# A nanobody against the helical face of a DUF721 domain

How can a binder's loops grip a helical surface where oily and charged side chains lie side by side? Burying nonpolar groups is favorable, but covering a charge or a hydroxyl strips away its water, a cost that a well-placed polar partner must repay. The target here, a DUF721 domain-containing protein from Actinomycetota, poses this problem. All the structures and binding effects that follow are inferred by computation, and none has been observed.

Target sequence: MTPWQPDPPPDPGPRRLDESLDRLARGIGGPSATALGGVFTRWAEVVGEQVAAHATPLSLASGKLVVSVDHPTWATELRYLQSVVLGRLDEAVGQGVVRSLEVRVRPR

Starting nanobody: QVQLQESGGGLVQAGSSLRLACAATGSVSSIRSTGWYRQAPGKQRGMVAIIYRFGLTNYADSVKGRFTISRDNAKNTVYLQMNSLKPEDTATYYCHATAPIDPENPEDQIDYWGQGTQVTVSS

Backbone model:
């Protein structure tokens, strides 16, 4: 349970990084926060511009990407596209980083 | 209840371009995806490019950056622009579309195929 921490010093030293730059030590959202940022940045590329206008990624935790849509029609579309979207997410943010998609309908 | 008609194939030299067209008729509003598959002699049919109903596209790695799929909704026609063609692109190209059998159960899809158009790329 390592809290968020700033970047390590410029001199990384040998193997003391625990690994991982202790992803947890760099912050609770270390690799997951970077991955979610990649999803936001490339969202229209991943799902297409029309879907992106109606669907917004909310969170990524334990491989589950939660996406909010503004109408049930877009939930149906995202579920139809799920395997393609997961494949494109593997390319965008790394293999296996997003393993499932949970779609929630939320009026604005 | 969807019919697909391909056109635009031919014989070209390596480095040239071709544009394939796939015109869809029938129950076209139900189509969820349209795309191109290709099959060379002795090989299995493989995906080349797909365009989905709301504009998302997907490409085989071997054609990324060279091929572009697009759709003209007024004509119900999907195009494959093939640039920088290589002899390895020689194949019969088939238009393919999917649509749901039952709108209330989108997981039940039916496949439609065109008759194919030959593309031959000589060195």
């Amino acid at each position: 349970m390592t809290p968020w921490q700033p970047d390590p010093p410029p001199d990384p030293g040998p193997r003391r990084l625990d690994e991982s730059l202790d992803r947890l030590a760099r912050g609770i959202g270390g690799p997951s926060a970077t991955a979610l940022g990649g999803v936001f940045t490339r969202w229209a590329e991943v799902v297409g511009e029309q879907v992106a206008a109606h669907a917004t990624p909310l969170s990524l935790a334990s491989g589950k990407l939660v996406v909010s849509v503004d109408h049930p029609t877009w939930a149906t579309e995202l579920r139809y596209l799920q395997s393609v979207v997961l494949g494109r997410l593997d390319e965008a943010v790394g293999q296996g980083v997003v393993r499932s998609l949970e779609v929630r309908v939320r009026p604005r | 209840q969807v019919q697909l008609q391909e056109s635009g194939g031919g014989l070209v030299q390596a480095g040239s371009s071709l544009r394939l067209a796939c015109a869809a008729t029938g129950s076209v509003s139900s189509i969820r995806s349209t795309g191109w598959y290709r099959q060379a002699p002795g090989k299995q049919r493989g995906m080349v490019a797909i365009i989905y109903r709301f504009g998302l596209t997907n490409y085989a790695d071997s054609v990324k950056g060279r091929f572009t799929i697009s759709r003209d909704n007024a004509k119900n026609t999907v195009y494959l622009q093939m640039n920088s063609l290589k002899p390895e692109d020689t194949a019969t190209y088939y238009c393919h579309a999917t649509a749901p059998i039952d709108p209330e159960n989108p997981e039940d899809q039916i496949d439609y195929w065109g008759q194919g158009t030959q593309v031959t790329v000589s060195s």

Residues are numbered sequentially along each chain, without an antibody numbering scheme.

The starting nanobody uses all three binding loops. In CDR2, Tyr52, Phe54 and Leu56 cover a patch that includes the target's Val47, Trp74 and Leu81. The binder's Arg32 and Arg53 form salt bridges with target Glu77, and residues from every loop meet target Tyr80. This design is the first running best, and each trial mutates the running best and is compared with it.

## CDR2 and the base of CDR3

Trial 1 changes phenylalanine 54 to glycine in CDR2 and threonine 98 to aspartate in CDR3. The result is a predicted loss. Phe54 normally rests against the target's Gln50, Trp74 and Glu77, and Thr98 hydrogen-bonds to target Tyr80, but the variant cannot be placed reliably. Glycine removes a whole ring and loosens the backbone, a plausible cause, although the aspartate may contribute.

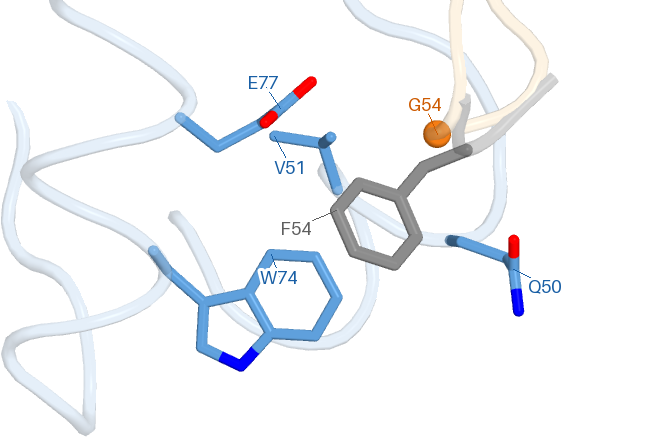
Phenylalanine 54 to glycine near target Gln50, Trp74 and Glu77, with the old side chain gray, the new one orange and target residues blue. Each close-up shows one of several predicted models, with close polar atoms joined by dashes; only those that persist from model to model count as bonds in the text.

Trial 2 makes two CDR2 mutations, phenylalanine 54 to glutamine and leucine 56 to tryptophan, and gives a predicted loss. Leu56 lies against the target's Val47, Leu81 and Arg88 in the running best, while the variant has no dependable binding geometry. Tryptophan may be too large for that space, or glutamine may be a poor substitute for a ring beside target Trp74.

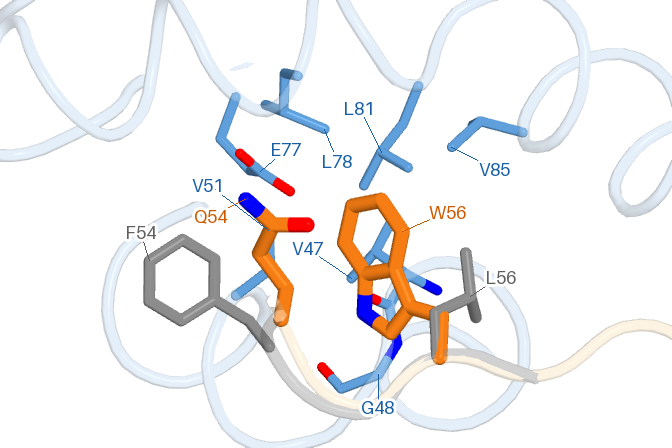
Phenylalanine 54 to glutamine and leucine 56 to tryptophan, with target Val47, Val51, Glu77 and Leu81.

Trial 3 changes threonine 98 to glutamate alone. It brings a predicted gain and becomes the running best. Glu98 keeps the hydrogen bond to target Tyr80 and also packs against that residue, as the binder shifts its position. The longer side chain probably lets its methylene groups touch the tyrosine while its carboxylate accepts a bond from the hydroxyl.

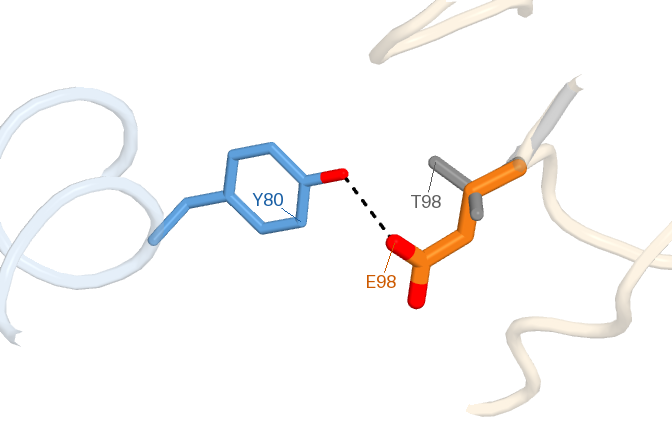
Threonine 98 to glutamate beside target Tyr80.

In trial 4, tyrosine 52 to leucine accompanies phenylalanine 54 to isoleucine, and the predicted loss is large. Tyr52 had covered the target's Tyr80, Leu81 and Val84, with Phe54 alongside it, and without these rings the binding position becomes uncertain. Both replacements are hydrophobic, which suggests that oiliness alone is insufficient and that at least one position needs a ring's size or flatness.

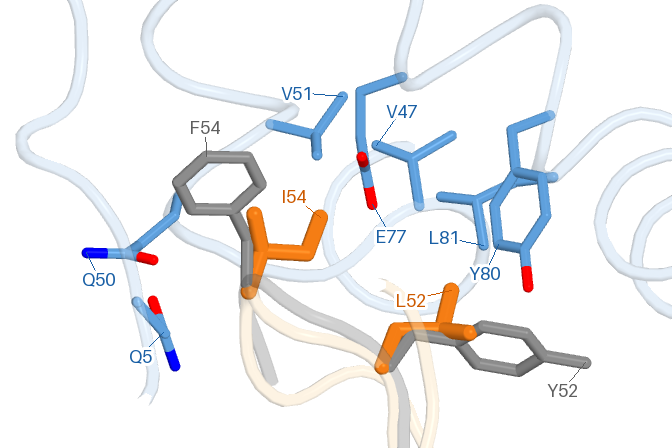
Tyrosine 52 to leucine and phenylalanine 54 to isoleucine, with target Val47, Glu77, Tyr80 and Leu81.

## The loops around target Glu77 and Tyr80

Trial 5 pairs isoleucine 31 to phenylalanine in CDR1 with arginine 53 to valine in CDR2. A large predicted loss follows, and no convincing complex emerges. In the running best, Ile31 has no lasting target contact and Arg53 now only grazes target Glu77, so the contacts do not explain the result.

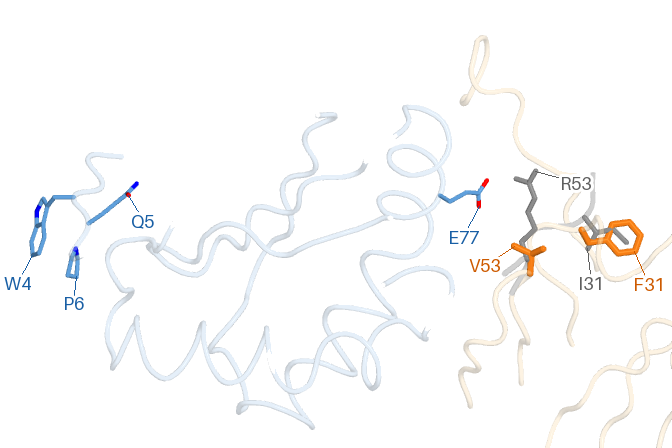
Isoleucine 31 to phenylalanine and arginine 53 to valine, with target Trp4, Gln5, Pro6 and Glu77.

Trial 6 changes serine 30 to asparagine in CDR1 and proline 106 to valine in CDR3. The pair yields a predicted gain, and both are carried forward. Position 30 makes no regular contact before or after. Pro106 had drifted off the target, whereas Val106 nestles against its Thr76, Arg79 and Tyr80. The binder shifts again, and its Asn58 leaves target Val84. The new nonpolar packing is an attractive explanation, but valine is not tested alone.

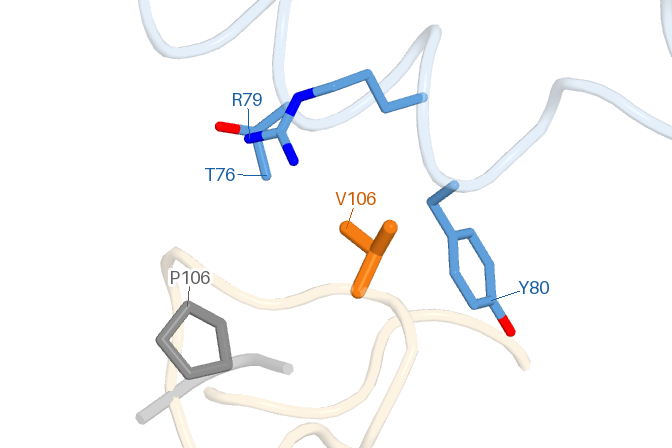
Proline 106 to valine beside target Thr76, Arg79 and Tyr80.

Trial 7 combines arginine 32 to alanine in CDR1 with valine 106 to glycine, for a predicted loss. Arg32 by now touches only target Tyr80, and alanine keeps that contact. Gly106, however, gives up the valine's packing, and the binder's Gln109 also comes away from Tyr80. This pattern points toward the missing valine, without ruling out a cost from alanine.

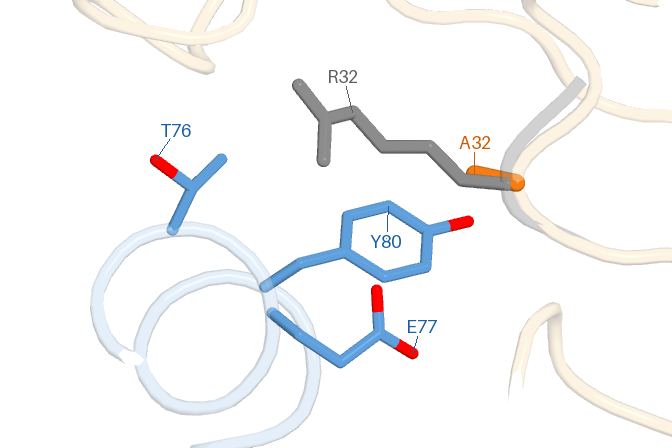
Arginine 32 to alanine, with target Thr76, Glu77 and Tyr80.

Trial 8 changes only arginine 53 to phenylalanine. The predicted loss is large. Arg53 merely brushes target Glu77, yet its replacement leaves the binder without a settled position. Perhaps a positive charge helps near the glutamate even without a steady salt bridge, or arginine supports the shape of CDR2. A residue can evidently matter to the prediction more than its contacts suggest.

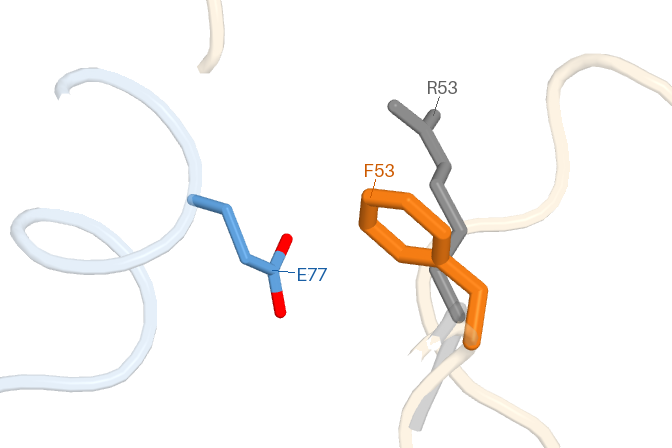
Arginine 53 to phenylalanine near target Glu77.

Trial 9 alters neighbors in CDR1, arginine 32 to leucine and serine 33 to proline, and produces a large predicted loss. Both original residues lie against target Tyr80, and Ser33 hydrogen-bonds to it as well. No trustworthy arrangement is found for the variant. Proline lacks both a hydroxyl and a backbone NH, and it restricts the chain, so it is the likelier culprit of the two.

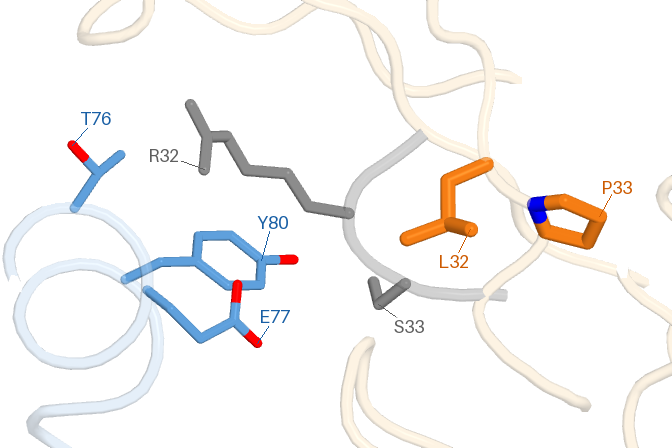
Arginine 32 to leucine and serine 33 to proline, with target Thr76, Glu77 and Tyr80.

Trial 10 changes arginine 32 to glutamine and, in CDR3, alanine 99 to glutamine and glutamine 109 to arginine. Together they give a predicted gain and form the new running best. Positions 32 and 109 touch target Tyr80 both before and after, while position 99 stays out of steady contact. Glutamine and arginine each offer methylene groups and a flat polar tip that can lie along a ring, but the unchanged contacts leave the gain unexplained.

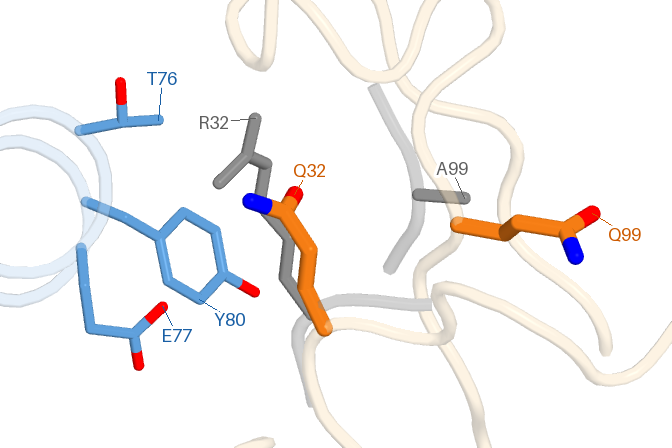
Arginine 32 to glutamine and alanine 99 to glutamine, with target Thr76, Glu77 and Tyr80.

## The rim of the interface and its aromatic contacts

Trial 11 joins valine 28 to isoleucine in CDR1 with arginine 53 to leucine. The outcome is a predicted loss. Val28 had no stable contact, but Ile28 reaches the target's Pro3 and Trp4, and Leu53 trades a faint touch on target Glu77 for packing against Pro6. These contacts with the proline-rich N-terminal stretch, which is probably flexible, seem not to make up for the arginine.

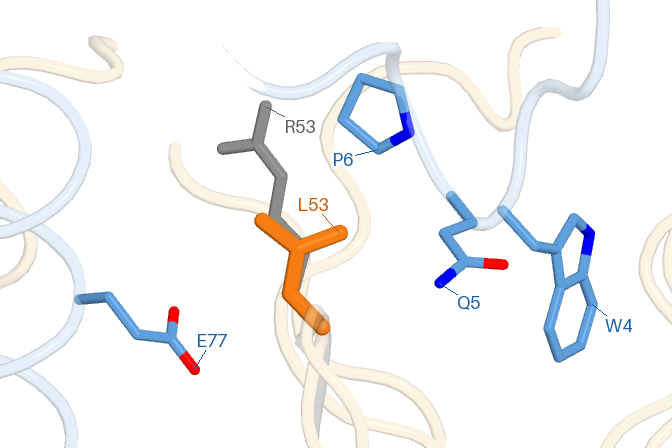
Arginine 53 to leucine, with target Trp4, Gln5, Pro6 and Glu77.

Trial 12 changes phenylalanine 54 to tyrosine. Predicted binding is essentially unchanged, and the running best keeps phenylalanine. Tyr54 preserves the packing against the target's Gln50, Trp74 and Glu77, though not a contact that Phe54 now makes with Thr73. The shared ring appears to do the work, and the added hydroxyl offers no evident benefit.

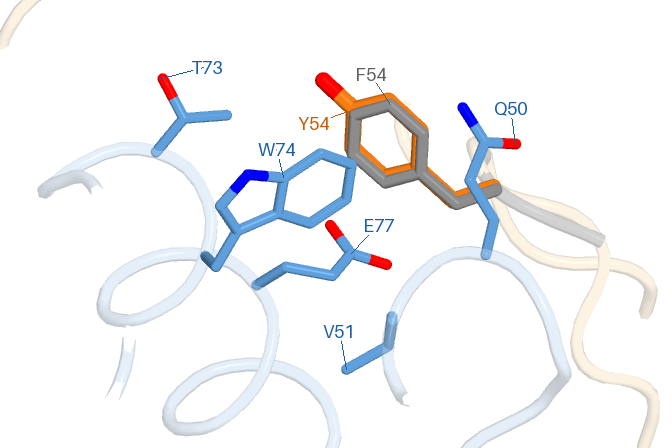
Phenylalanine 54 to tyrosine among target Gln50, Thr73, Trp74 and Glu77.

Trial 13 changes valine 28 to isoleucine, this time with proline 100 to leucine in CDR3. This is a predicted gain, and both mutations enter the running best. Ile28 makes no steady contact here, while Leu100 reaches target Tyr80, which Pro100 did not. The backbone of the binder's Pro103 gains a hydrogen bond to target Thr76, and Val106 renews its packing on Arg79. Replacing proline may let CDR3 settle closer while adding nonpolar surface, although a role for isoleucine remains possible.

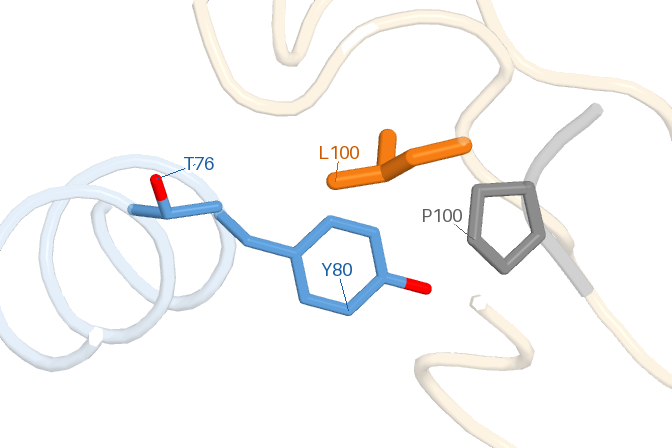
Proline 100 to leucine, with target Thr76 and Tyr80.

Trial 14 combines arginine 53 to serine, phenylalanine 54 to tyrosine and arginine 109 to tyrosine. It ends in a large predicted loss. The original residues meet the target around Glu77, Trp74 and Tyr80, respectively, and the variant cannot be positioned with any assurance. Since Tyr54 was neutral on its own, suspicion falls on the removal of one or both arginines.

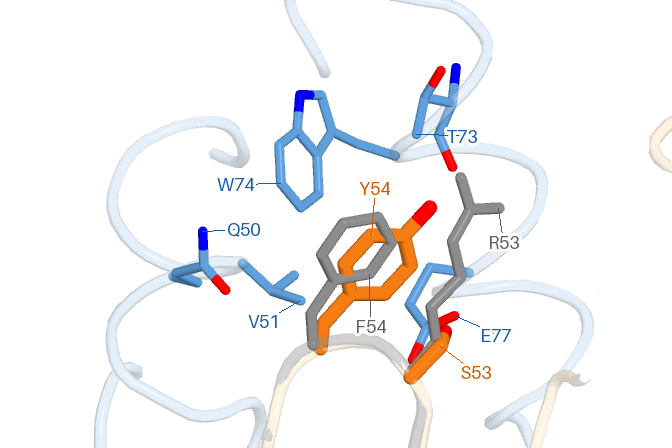
Arginine 53 to serine and phenylalanine 54 to tyrosine, with target Gln50, Trp74 and Glu77.

Trial 15 changes glutamine 32 to lysine, and a predicted loss results. Lys32 retains the packing on target Tyr80 and even adds a salt bridge to Glu77. One interpretation is that the ion pair fails to repay the cost of pulling two charges partly out of water. That would fit the earlier gain when Arg32 became glutamine, though other mutations accompanied that change.

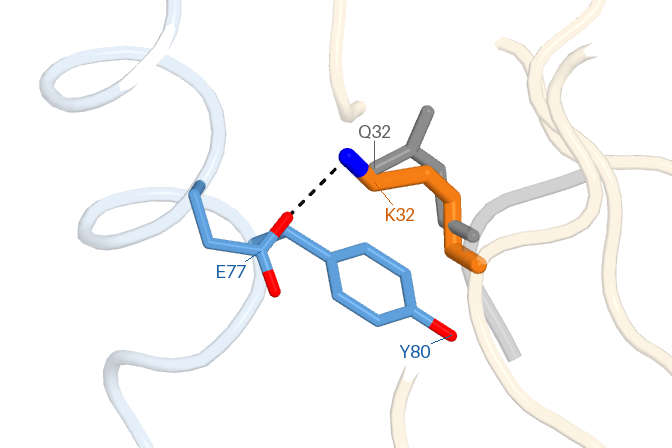
Glutamine 32 to lysine beside target Glu77 and Tyr80.

Trial 16 changes arginine 109 to tryptophan and incurs a large predicted loss. Arg109 lies along target Tyr80, whereas the tryptophan variant finds no credible placement. Flexible, polar glutamine and arginine are both accommodated here, but the tyrosine and tryptophan variants both fare badly. A rigid ring may not fit among the binder residues already surrounding Tyr80.

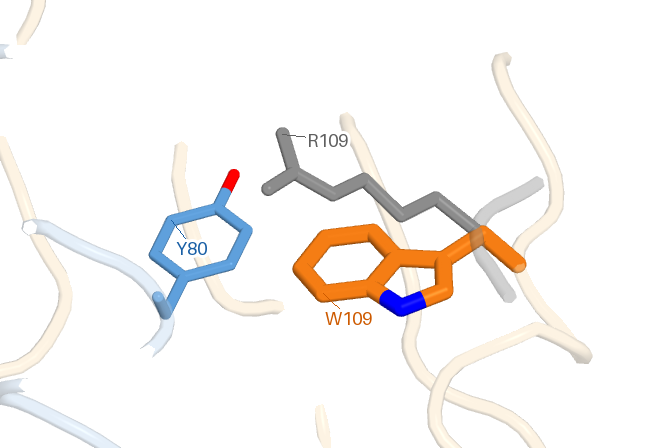
Arginine 109 to tryptophan beside target Tyr80.

## The interface as a whole

The overall best design comes from trial 13 and carries the mutations of trials 3, 6, 10 and 13. It shows a large predicted gain over the starting nanobody, and its interface is modelled with confidence.

Final nanobody: QVQLQESGGGLVQAGSSLRLACAATGSISNIQSTGWYRQAPGKQRGMVAIIYRFGLTNYADSVKGRFTISRDNAKNTVYLQMNSLKPEDTATYYCHAEQLIDPENVEDRIDYWGQGTQVTVSS

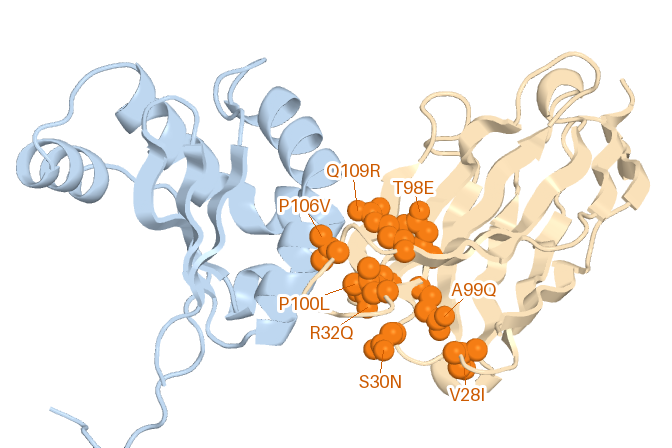
The final complex, with the target pale blue, the binder pale orange and the side chains that differ from the start as orange spheres.

The predictions favor a binder that surrounds target Tyr80. The binder's Ser33 and Glu98 supply hydrogen bonds, Leu100 and Val106 supply aliphatic packing, and Gln32 and Arg109 lie against it with flexible polar side chains. Val106 and the Pro103 backbone extend the contact to target Arg79 and Thr76. Among these, only Glu98 is isolated as a gain by a single mutation.

In CDR2, the predictions favor keeping Tyr52 against target Tyr80 and Leu81, phenylalanine or tyrosine at position 54 beside Trp74, and Leu56 against Val47, Leu81 and Arg88, next to the backbone hydrogen bond from binder Thr57 to Arg88. They also favor keeping Arg53 despite its faint contact, since every variant lacking it shows a predicted loss.

The clearest changes to avoid are phenylalanine at binder position 53, tryptophan at 109 and lysine at 32. Combined mutations also caution against removing the CDR2 rings, placing proline at 33 or trimming position 106 to glycine. On this surface, the predictions favor a close, mixed polar and nonpolar fit around Tyr80 over sheer bulk or an extra salt bridge.